The target is a CUB_2 domain-containing protein from Caenorhabditis tropicalis.

Target sequence: MIQRYLNNEKSTVCGSIIYVLVKRYPNEENVSNLIAQLRANHVFVYFIVHTVSSGGLYTQPLFDMSSRTNGFCIFMGTRNYWVVADDGIGVLYRPYQFLAENYVVSGQGRLEIPSFITPNPKSYSEQMLVVITVQDHAVDSNFKSLNYTIASIEGNYTFTGPDSEDGWPRFGSGIIAQPNLNGLVEYKMAIDFNYASSQQQVIEVRMHSNWYHDFIPFASN

Starting binder: MKVIDFIKKVIKKFFSGEPDKILNLKVEPSKDVKKKVVFMLIESEDDSKNILIIIEGNEVKEIKRMG

Predicted complex (target, then binder):
């Protein structure tokens, strides 16, 4: 179903955004051909997946399509829809992605994101969109906490979050932040994560601005 | 209503279980959205219950059922 709809709408759509609200889960696990199509056309795919399905078997194909197109897949219930309405649509008006990182972690630890330079002009401070997804499925009891810090390399700016208890479980599997960052400045990000078991978990980070630049590459296969 | 307000309402109606109510909304051109965006509202295996929205630049080009 989803593959057929995406194929029908892609004939002219290089660099576009597909944003999908999902209650009906796929019955097929294998989406490798569809992902190849999306990547060949540089199409960004975003999913907001309701944790209570109307049917279907698998959510992993949805995560895979977004993961491999530098998009995101957020699992949430009806009580948290305002997160998507207020914050998650930011990719539509800050569409220029300047960072996309995918990590496999377990237990308790710290990720050091490679440093990055903001794309906005020097002397401009702008509100960026930062999205962190904490699991590749609906949040379960393995997720305990995640905290992040974005700091300038010079050490004269720090942004931390999530604020208090605003991140989990209020946002489902996605944490959305909007830091004000100066243009053409080098920043680093650290993520302190805590999962209850040794089971592998997936953390993804996406950063977007309102300033046009050429696409960053999609990750290899 | 403006394109961005329409999108917020689409999300609200989908998650509140009332997605069909977006079919009658009137949306004015605006400069809110910079890229081509395809929204899909996937509720059912039956395509006639699923909704497609095409946004190009500053206006909603199409709101239709998929089936």
């Amino acid at each position: 179903m989803i593959q057929r709809y995406l194929n029908n709408e892609k004939s002219t759509v290089c660099g576009s955004i597909i944003y999908v609200l999902v209650k009906r889960y796929p019955n097929e696990e294998n989406v490798s051909n569809l992902i190849a199509q999306l990547r060949a056309n540089h199409v960004f795919v975003y999913f907001i997946v309701h944790t209570v399905s109307s049917g279907g078997l698998y959510t992993q194909p949805l995560f895979d399509m977004s993961s491999r197109t530098n998009g995101f897949c957020i699992f949430m219930g009806t009580r948290n829809y305002w997160v998507v309405a207020d914050d998650g649509i930011g990719v539509l008006y800050r569409p220029y992605q300047f960072l996309a990182e995918n990590y496999v972690v377990s237990g308790q630890g710290r990720l050091e994101i490679p440093s990055f330079i903001t794309p906005n002009p020097k002397s401009y401070s702008e509100q960026m969109l930062v999205v962190i997804t904490v699991q590749d499925h609906a949040v379960d009891s393995n997720f305990k906490s995640l905290n992040y810090t974005i700091a300038s390399i010079e050490g004269n700016y720090t942004f931390t979050g999530p604020d208090s208890e605003d991140g989990w479980p209020r946002f489902g599997s996605g944490i959305i932040a909007q830091p004000n960052l100066n243009g053409l400045v080098e920043y680093k990000m650290a993520i302190d994560f805590n999962y209850a078991s040794s089971q592998q978990q997936v953390i993804e980070v996406r950063m977007h601005s309102n300033w046009y630049h050429d696409f960053i590459p999609f990750a290899s296969n | 209503m403006k394109v961005i307000d329409f999108i917020k309402k689409v999300i609200k109606k989908f998650f509140s279980g009332e997605p069909d109510k977006i079919l009658n909304l009137k949306v004015e051109p605006s400069k809110d959205v910079k890229k081509k965006v395809v929204f899909m509202l996937i509720e059912s295996e039956d395509d006639s219950k699923n909704i497609l929205i095409i946004i190009e630049g500053n206006e909603v080009k199409e709101i239709k059922r998929m089936g």

Every structure and outcome here is a computed prediction, not a laboratory measurement.

## Round 1

Is predicted binding worse or better with glutamine in place of the binder's Lys35 and leucine in place of Phe39?

Prediction: Better. Loop residue Lys35 rests against target Ile17 and Pro95; glutamine keeps Pro95, and its amide hydrogen-bonds to the target's Gly15 backbone. On the binder's first strand, Leu39 keeps target Tyr19 but gives up Leu92. Binder Lys36 also gains a salt bridge with target Glu9. The new polar contacts may explain the gain, though neither mutation can be credited alone. Both enter the current lead.

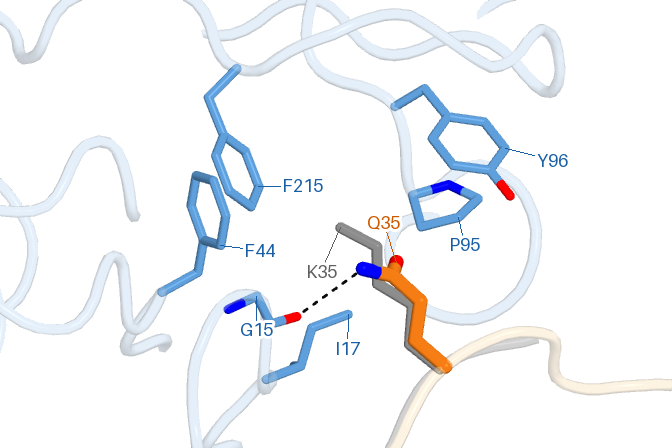
Glutamine in place of Lys35 near target Gly15, Ile17 and Pro95, with the old side chain gray, the new one orange and target residues blue. Each close-up shows one of several predicted models, with close polar atoms joined by dashes; only those that persist from model to model count as bonds in the text.

## Round 2

How is the computed favourability of binding affected by phenylalanine in place of both Ile11 and Ile51 in the binder?

Prediction: It goes down. In the first helix, Phe11 adds target Tyr19 and Ile89 to isoleucine's contacts with Leu21 and Ala85. However, binder Lys12 loses its salt bridge with target Asp86, so the ring may be nudging the helix aside. Position 51 only grazes target Met1 either way. The current lead stays.

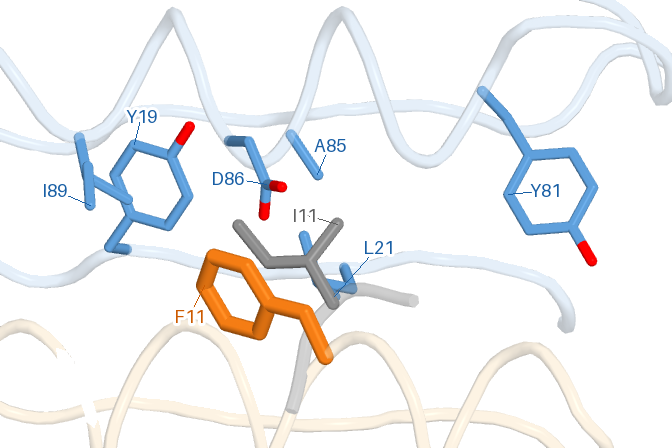
Phenylalanine in place of Ile11 near target Tyr19, Leu21, Ala85 and Ile89.

## Round 3

How would methionine in place of Val37 and isoleucine in place of Met40 change the binder's modelled engagement with the target?

Prediction: It weakens engagement. Both sit on the first strand. Met37 keeps target Leu92 and adds Tyr19. Ile40 retains its backbone hydrogen bonds but loses target Ile2, Tyr5 and Ile18, plausibly because it lacks methionine's reach. Neither mutation is kept.

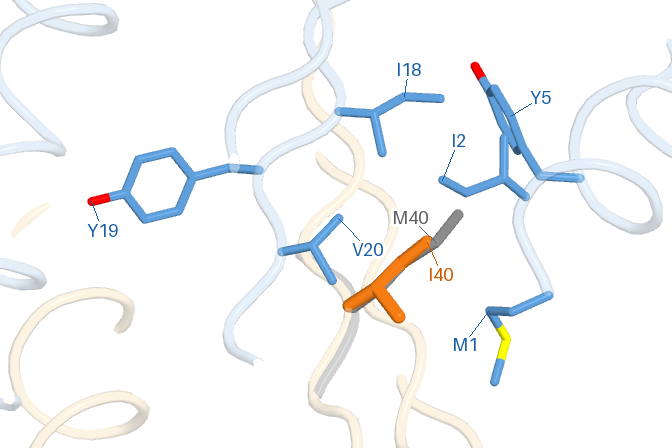
Isoleucine in place of Met40 near target Met1, Ile2, Tyr5, Ile18 and Val20.

## Round 4

With phenylalanine in place of Lys8 and tyrosine in place of Phe14, is the binder expected to bind more or less avidly?

Prediction: Much less avidly, it seems. Phe8 touches target Asp86 and Ile89, as lysine does, but removes a positive charge beside the aspartate. Further along the helix, Tyr14 loses target Leu21 and a backbone hydrogen bond to Lys23. Binder Lys12's salt bridge also breaks. Either mutation could be unsettling the helix, and both are dropped.

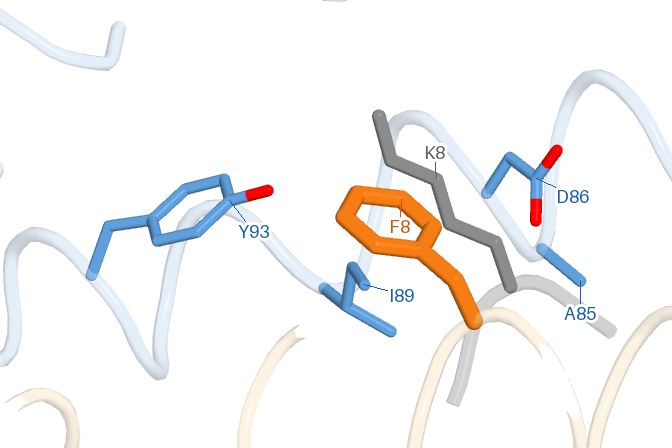
Phenylalanine in place of Lys8 near target Asp86 and Ile89.

## Round 5

Is the binder with tyrosine in place of Met40 a predicted improvement over the current lead?

Prediction: Yes, an improvement. Tyrosine keeps target Tyr5, Ile18 and Val20, trades Met1 and Ile2 for Leu6, and preserves the backbone pairing with Tyr19 and Leu21. Its broad ring probably fills this largely nonpolar patch better, even though binder Gln35 and Lys36 lose hydrogen bonds. Tyr40 joins the current lead.

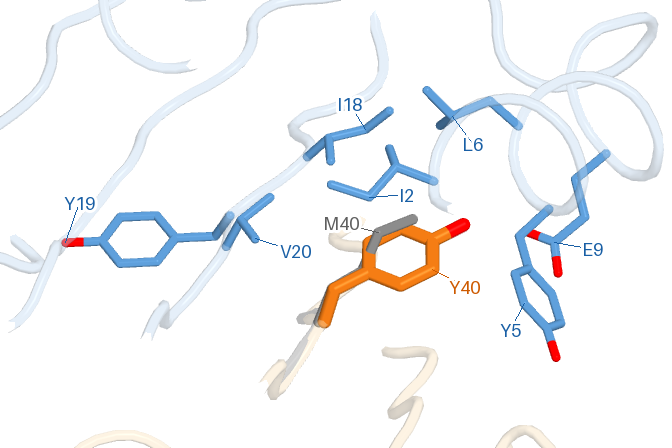
Tyrosine in place of Met40 near target Tyr5, Leu6, Ile18 and Val20.

## Round 6

Do aspartate in place of Glu43 and lysine in place of Glu45 reduce the binder's predicted affinity?

Prediction: No, they leave it about as is. The shorter Asp43 loses target Lys23 but keeps a backbone hydrogen bond to Ser54. Lys45 still touches target Arg24, without glutamate's salt bridge. These loop side chains may contribute little, perhaps because water competes for their charges. The current lead stays.

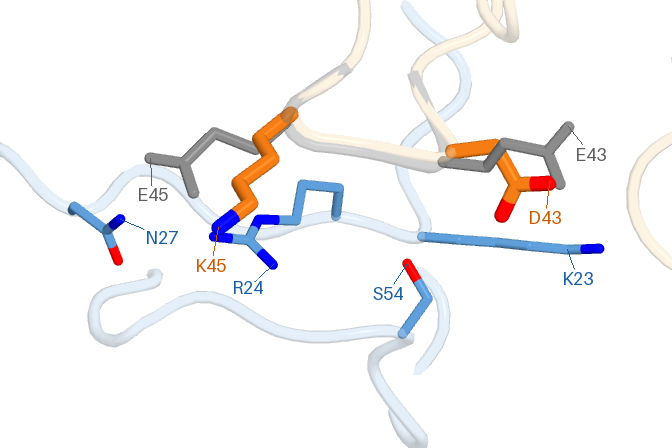
Aspartate in place of Glu43 and lysine in place of Glu45 near target Lys23, Arg24 and Ser54.

## Round 7

Is predicted binding worse or better with leucine in place of the binder's Tyr40 and threonine in place of Asp47?

Prediction: Far worse. Leu40 picks up target Met1 and Ile2 but loses Tyr5 and Leu6. Loop residue Asp47 hydrogen-bonds to that same Tyr5, whereas threonine makes no lasting contact. Binder Lys12's salt bridge goes too. Losing hold of target Tyr5 is a plausible cause, though the mutations' shares are unknown. Both are dropped.

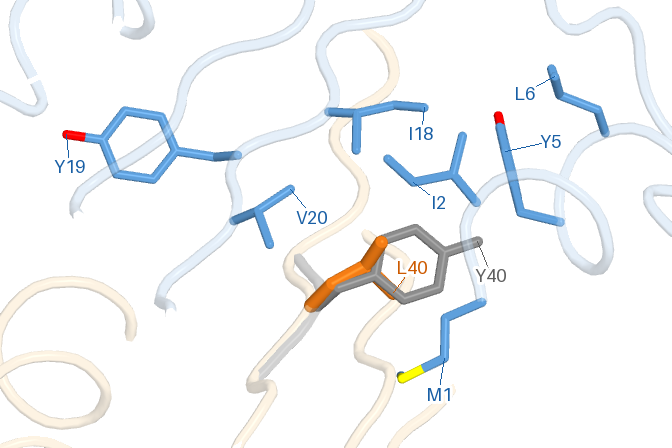
Leucine in place of Tyr40 near target Met1, Ile2, Tyr5 and Leu6.

## Round 8

How is the computed favourability of binding affected by aspartate in place of the binder's Glu43 alone?

Prediction: It is essentially unaffected. Contact with target Lys23 again disappears, while the hydrogen bond to Ser54 survives. That bond uses the binder's backbone, which probably explains why a shorter side chain is tolerated. The current lead keeps Glu43.

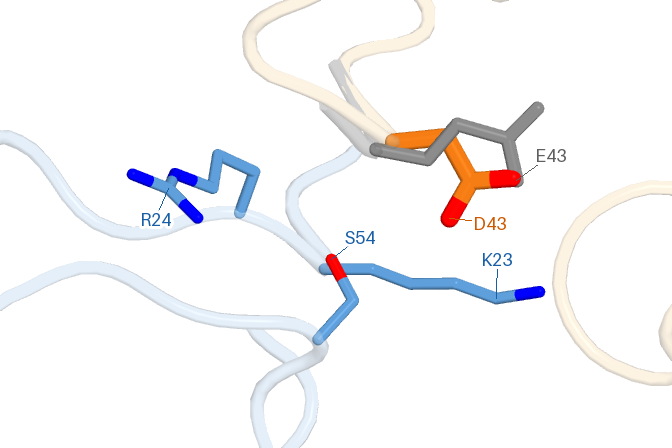
Aspartate in place of Glu43 near target Lys23 and Ser54.

## Round 9

How would lysine in place of Glu45 alone change the binder's modelled engagement?

Prediction: It leaves engagement about unchanged. Simple contact replaces the salt bridge with target Arg24. Tolerance of a reversed charge suggests that this bridge is worth little, and round 6 does not appear to hide opposing effects. Glu45 stays.

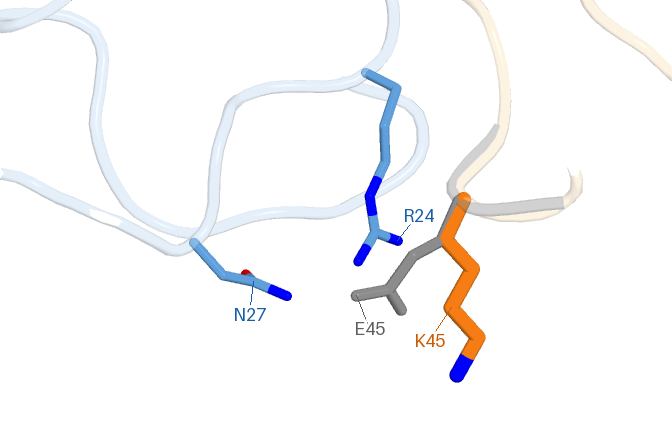
Lysine in place of Glu45 near target Arg24 and Asn27.

## Round 10

With phenylalanine in place of Leu41 and threonine in place of Glu43, is the binder expected to bind more or less avidly?

Prediction: Much less avidly, it seems. Strand residue 41 still touches target Leu21, and Thr43 keeps Lys23 and Ser54, so local contacts do not explain the drop. In the helix, binder Ile4 loses target Ile89, and Lys12 loses Ala85 and Asp86. The bulkier ring might displace the helix, but it is not tested alone. Neither mutation is kept.

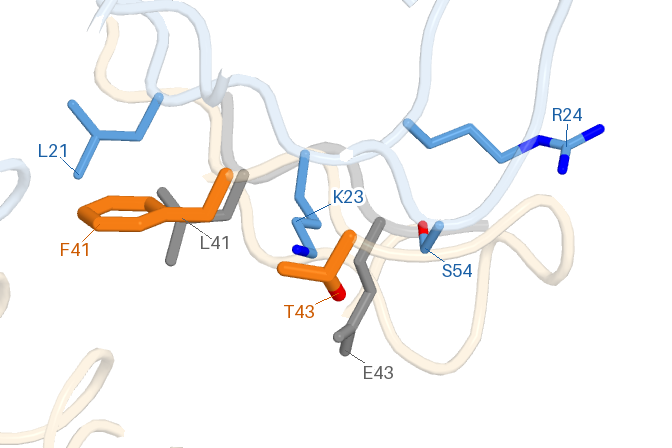
Phenylalanine in place of Leu41 and threonine in place of Glu43 near target Leu21, Lys23 and Ser54.

## Round 11

Is the binder with valine in place of Ile4 and threonine in place of Gln35 a predicted improvement over the current lead?

Prediction: No, it is a large step backward. Near the start of the helix, the shorter Val4 keeps target Tyr93 but no longer reaches Ile89. Thr35 touches target Ile17 and Pro95, as glutamine does in the current lead. Lost nonpolar packing at position 4 is the more visible explanation, though unproven. Both are dropped.

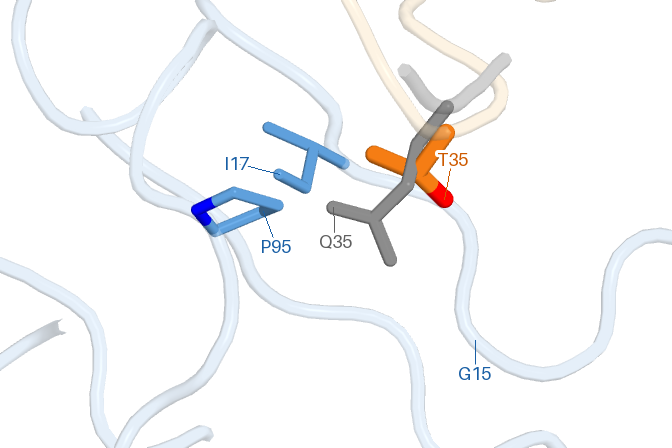
Threonine in place of Gln35 near target Gly15, Ile17 and Pro95.

## Round 12

Do threonine in place of Val37 and serine in place of Glu45 reduce the binder's predicted affinity?

Prediction: Yes, they reduce it sharply. Thr37 keeps target Leu92 but loses Ile17, and Ser45 hardly reaches Arg24. Binder Ile4 loses target Ile89, and Lys12 loses its salt bridge. Since round 9 suggests that Glu45's bridge is dispensable, suspicion falls on threonine's hydroxyl in a nonpolar spot, though serine may contribute. The current lead stays.

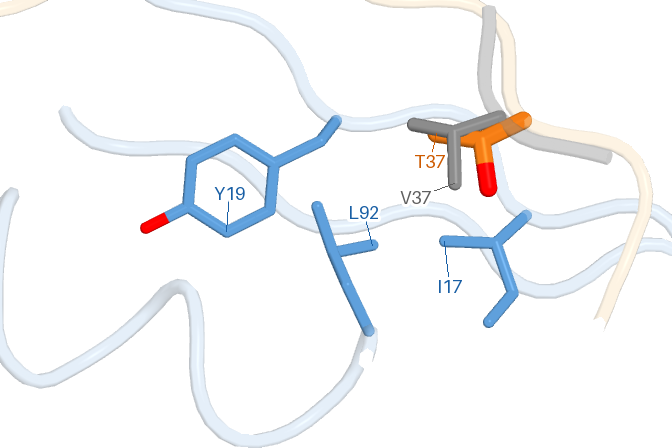
Threonine in place of Val37 near target Ile17, Tyr19 and Leu92.

## Round 13

Is predicted binding worse or better with alanine in place of the binder's Ser16 and glycine in place of Asn58?

Prediction: Better. Helix position 16 touches target Tyr81 before and after, and loop position 58 has no lasting target contact, so contacts do not explain the gain. Alanine favours helices and glycine eases turns, so either might steady the binder's fold. Both enter the current lead.

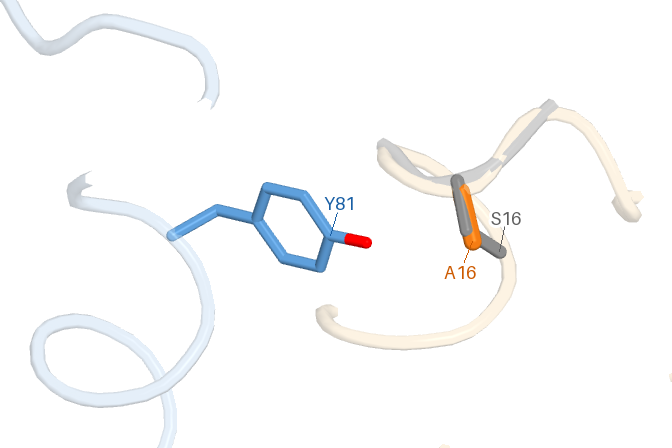
Alanine in place of Ser16 beside target Tyr81.

## Round 14

How is the computed favourability of binding affected by arginine in place of the binder's Ile7 and glutamate in place of Asp47?

Prediction: It goes down steeply. Arg7 keeps target Leu92 and gains Tyr93 but loses Ile89, as do its helix neighbours Ile4 and Lys8. A charged group probably suits this nonpolar surface poorly. Glu47 also forfeits the salt bridge that aspartate now makes with target Arg4, so both mutations may contribute. Neither is kept.

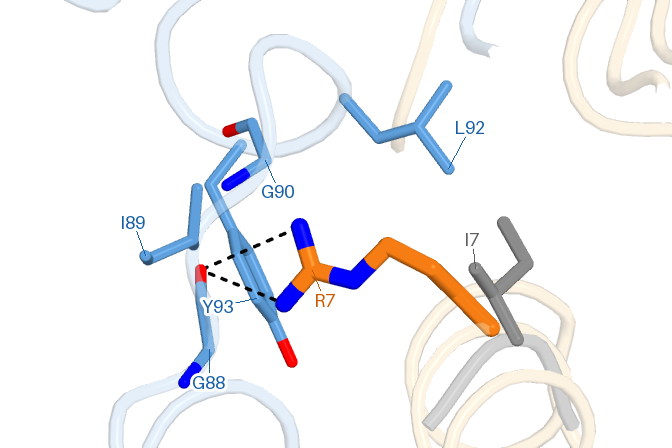
Arginine in place of Ile7 near target Ile89, Leu92 and Tyr93.

## Round 15

How would tyrosine in place of Phe15 and methionine in place of Lys34 change the binder's modelled engagement?

Prediction: It leaves engagement about unchanged. Helix residue Tyr15 keeps phenylalanine's contacts with target Leu21, Lys23, Ile48, His50, Met76 and Tyr81, adding hydrogen bonds to the Val22 and Ile48 backbones. These may only repay the cost of taking the hydroxyl out of water. Loop position 34 makes no lasting contact either way. The current lead stays.

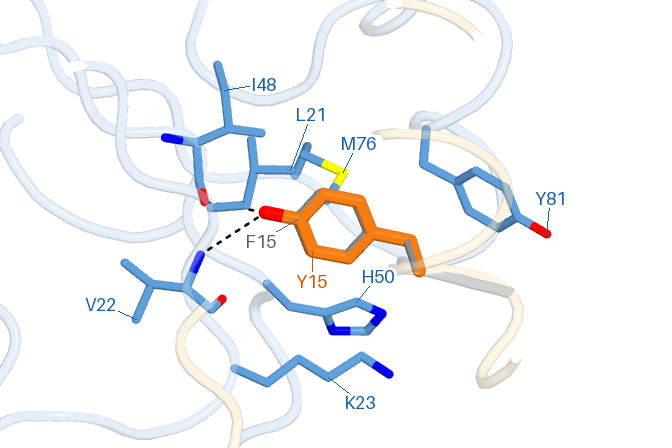
Tyrosine in place of Phe15 near target Val22, Ile48, His50 and Tyr81.

## What the predictions favor

The best design comes from round 13 and carries Ala16, Gln35, Leu39, Tyr40 and Gly58. Its interface is modelled with confidence, and it is predicted to bind far better than the starting binder.

Final binder: MKVIDFIKKVIKKFFAGEPDKILNLKVEPSKDVKQKVVLYLIESEDDSKNILIIIEGGEVKEIKRMG

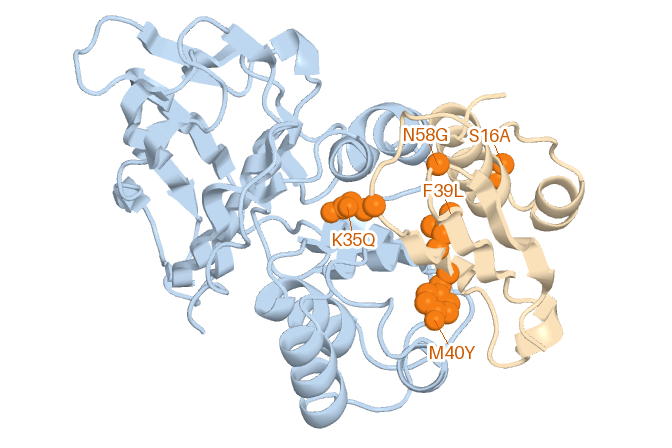
The final complex, with the target pale blue, the binder pale orange and side chains that differ from the start as orange spheres.

The predictions favor a binder strand whose backbone, from positions 36 to 42, pairs with the target between Ile17 and Arg24. Tyrosine is the best residue tried at position 40, against target Tyr5, Ile18 and Val20, and is the only gain isolated to one mutation. Designs with isoleucine or leucine there fare worse.

On the binder's helix, they favor isoleucines at 4, 7 and 11 against target Ile89, Leu92 and Leu21, with aromatic rings at 14 and 15 near Leu21 and Lys23. Lys12 pairs with target Asp86, and every variant that loses this bridge fares worse. In the binder's loops, aspartate is favored at 47, near target Arg4 and Tyr5, while 43 tolerates aspartate and 45 tolerates lysine.

The changes to avoid, all inferred from paired mutations, are added bulk at binder positions 8, 11 or 41, a shorter side chain at 4, a charge at 7, and a hydroxyl at 14 or 37.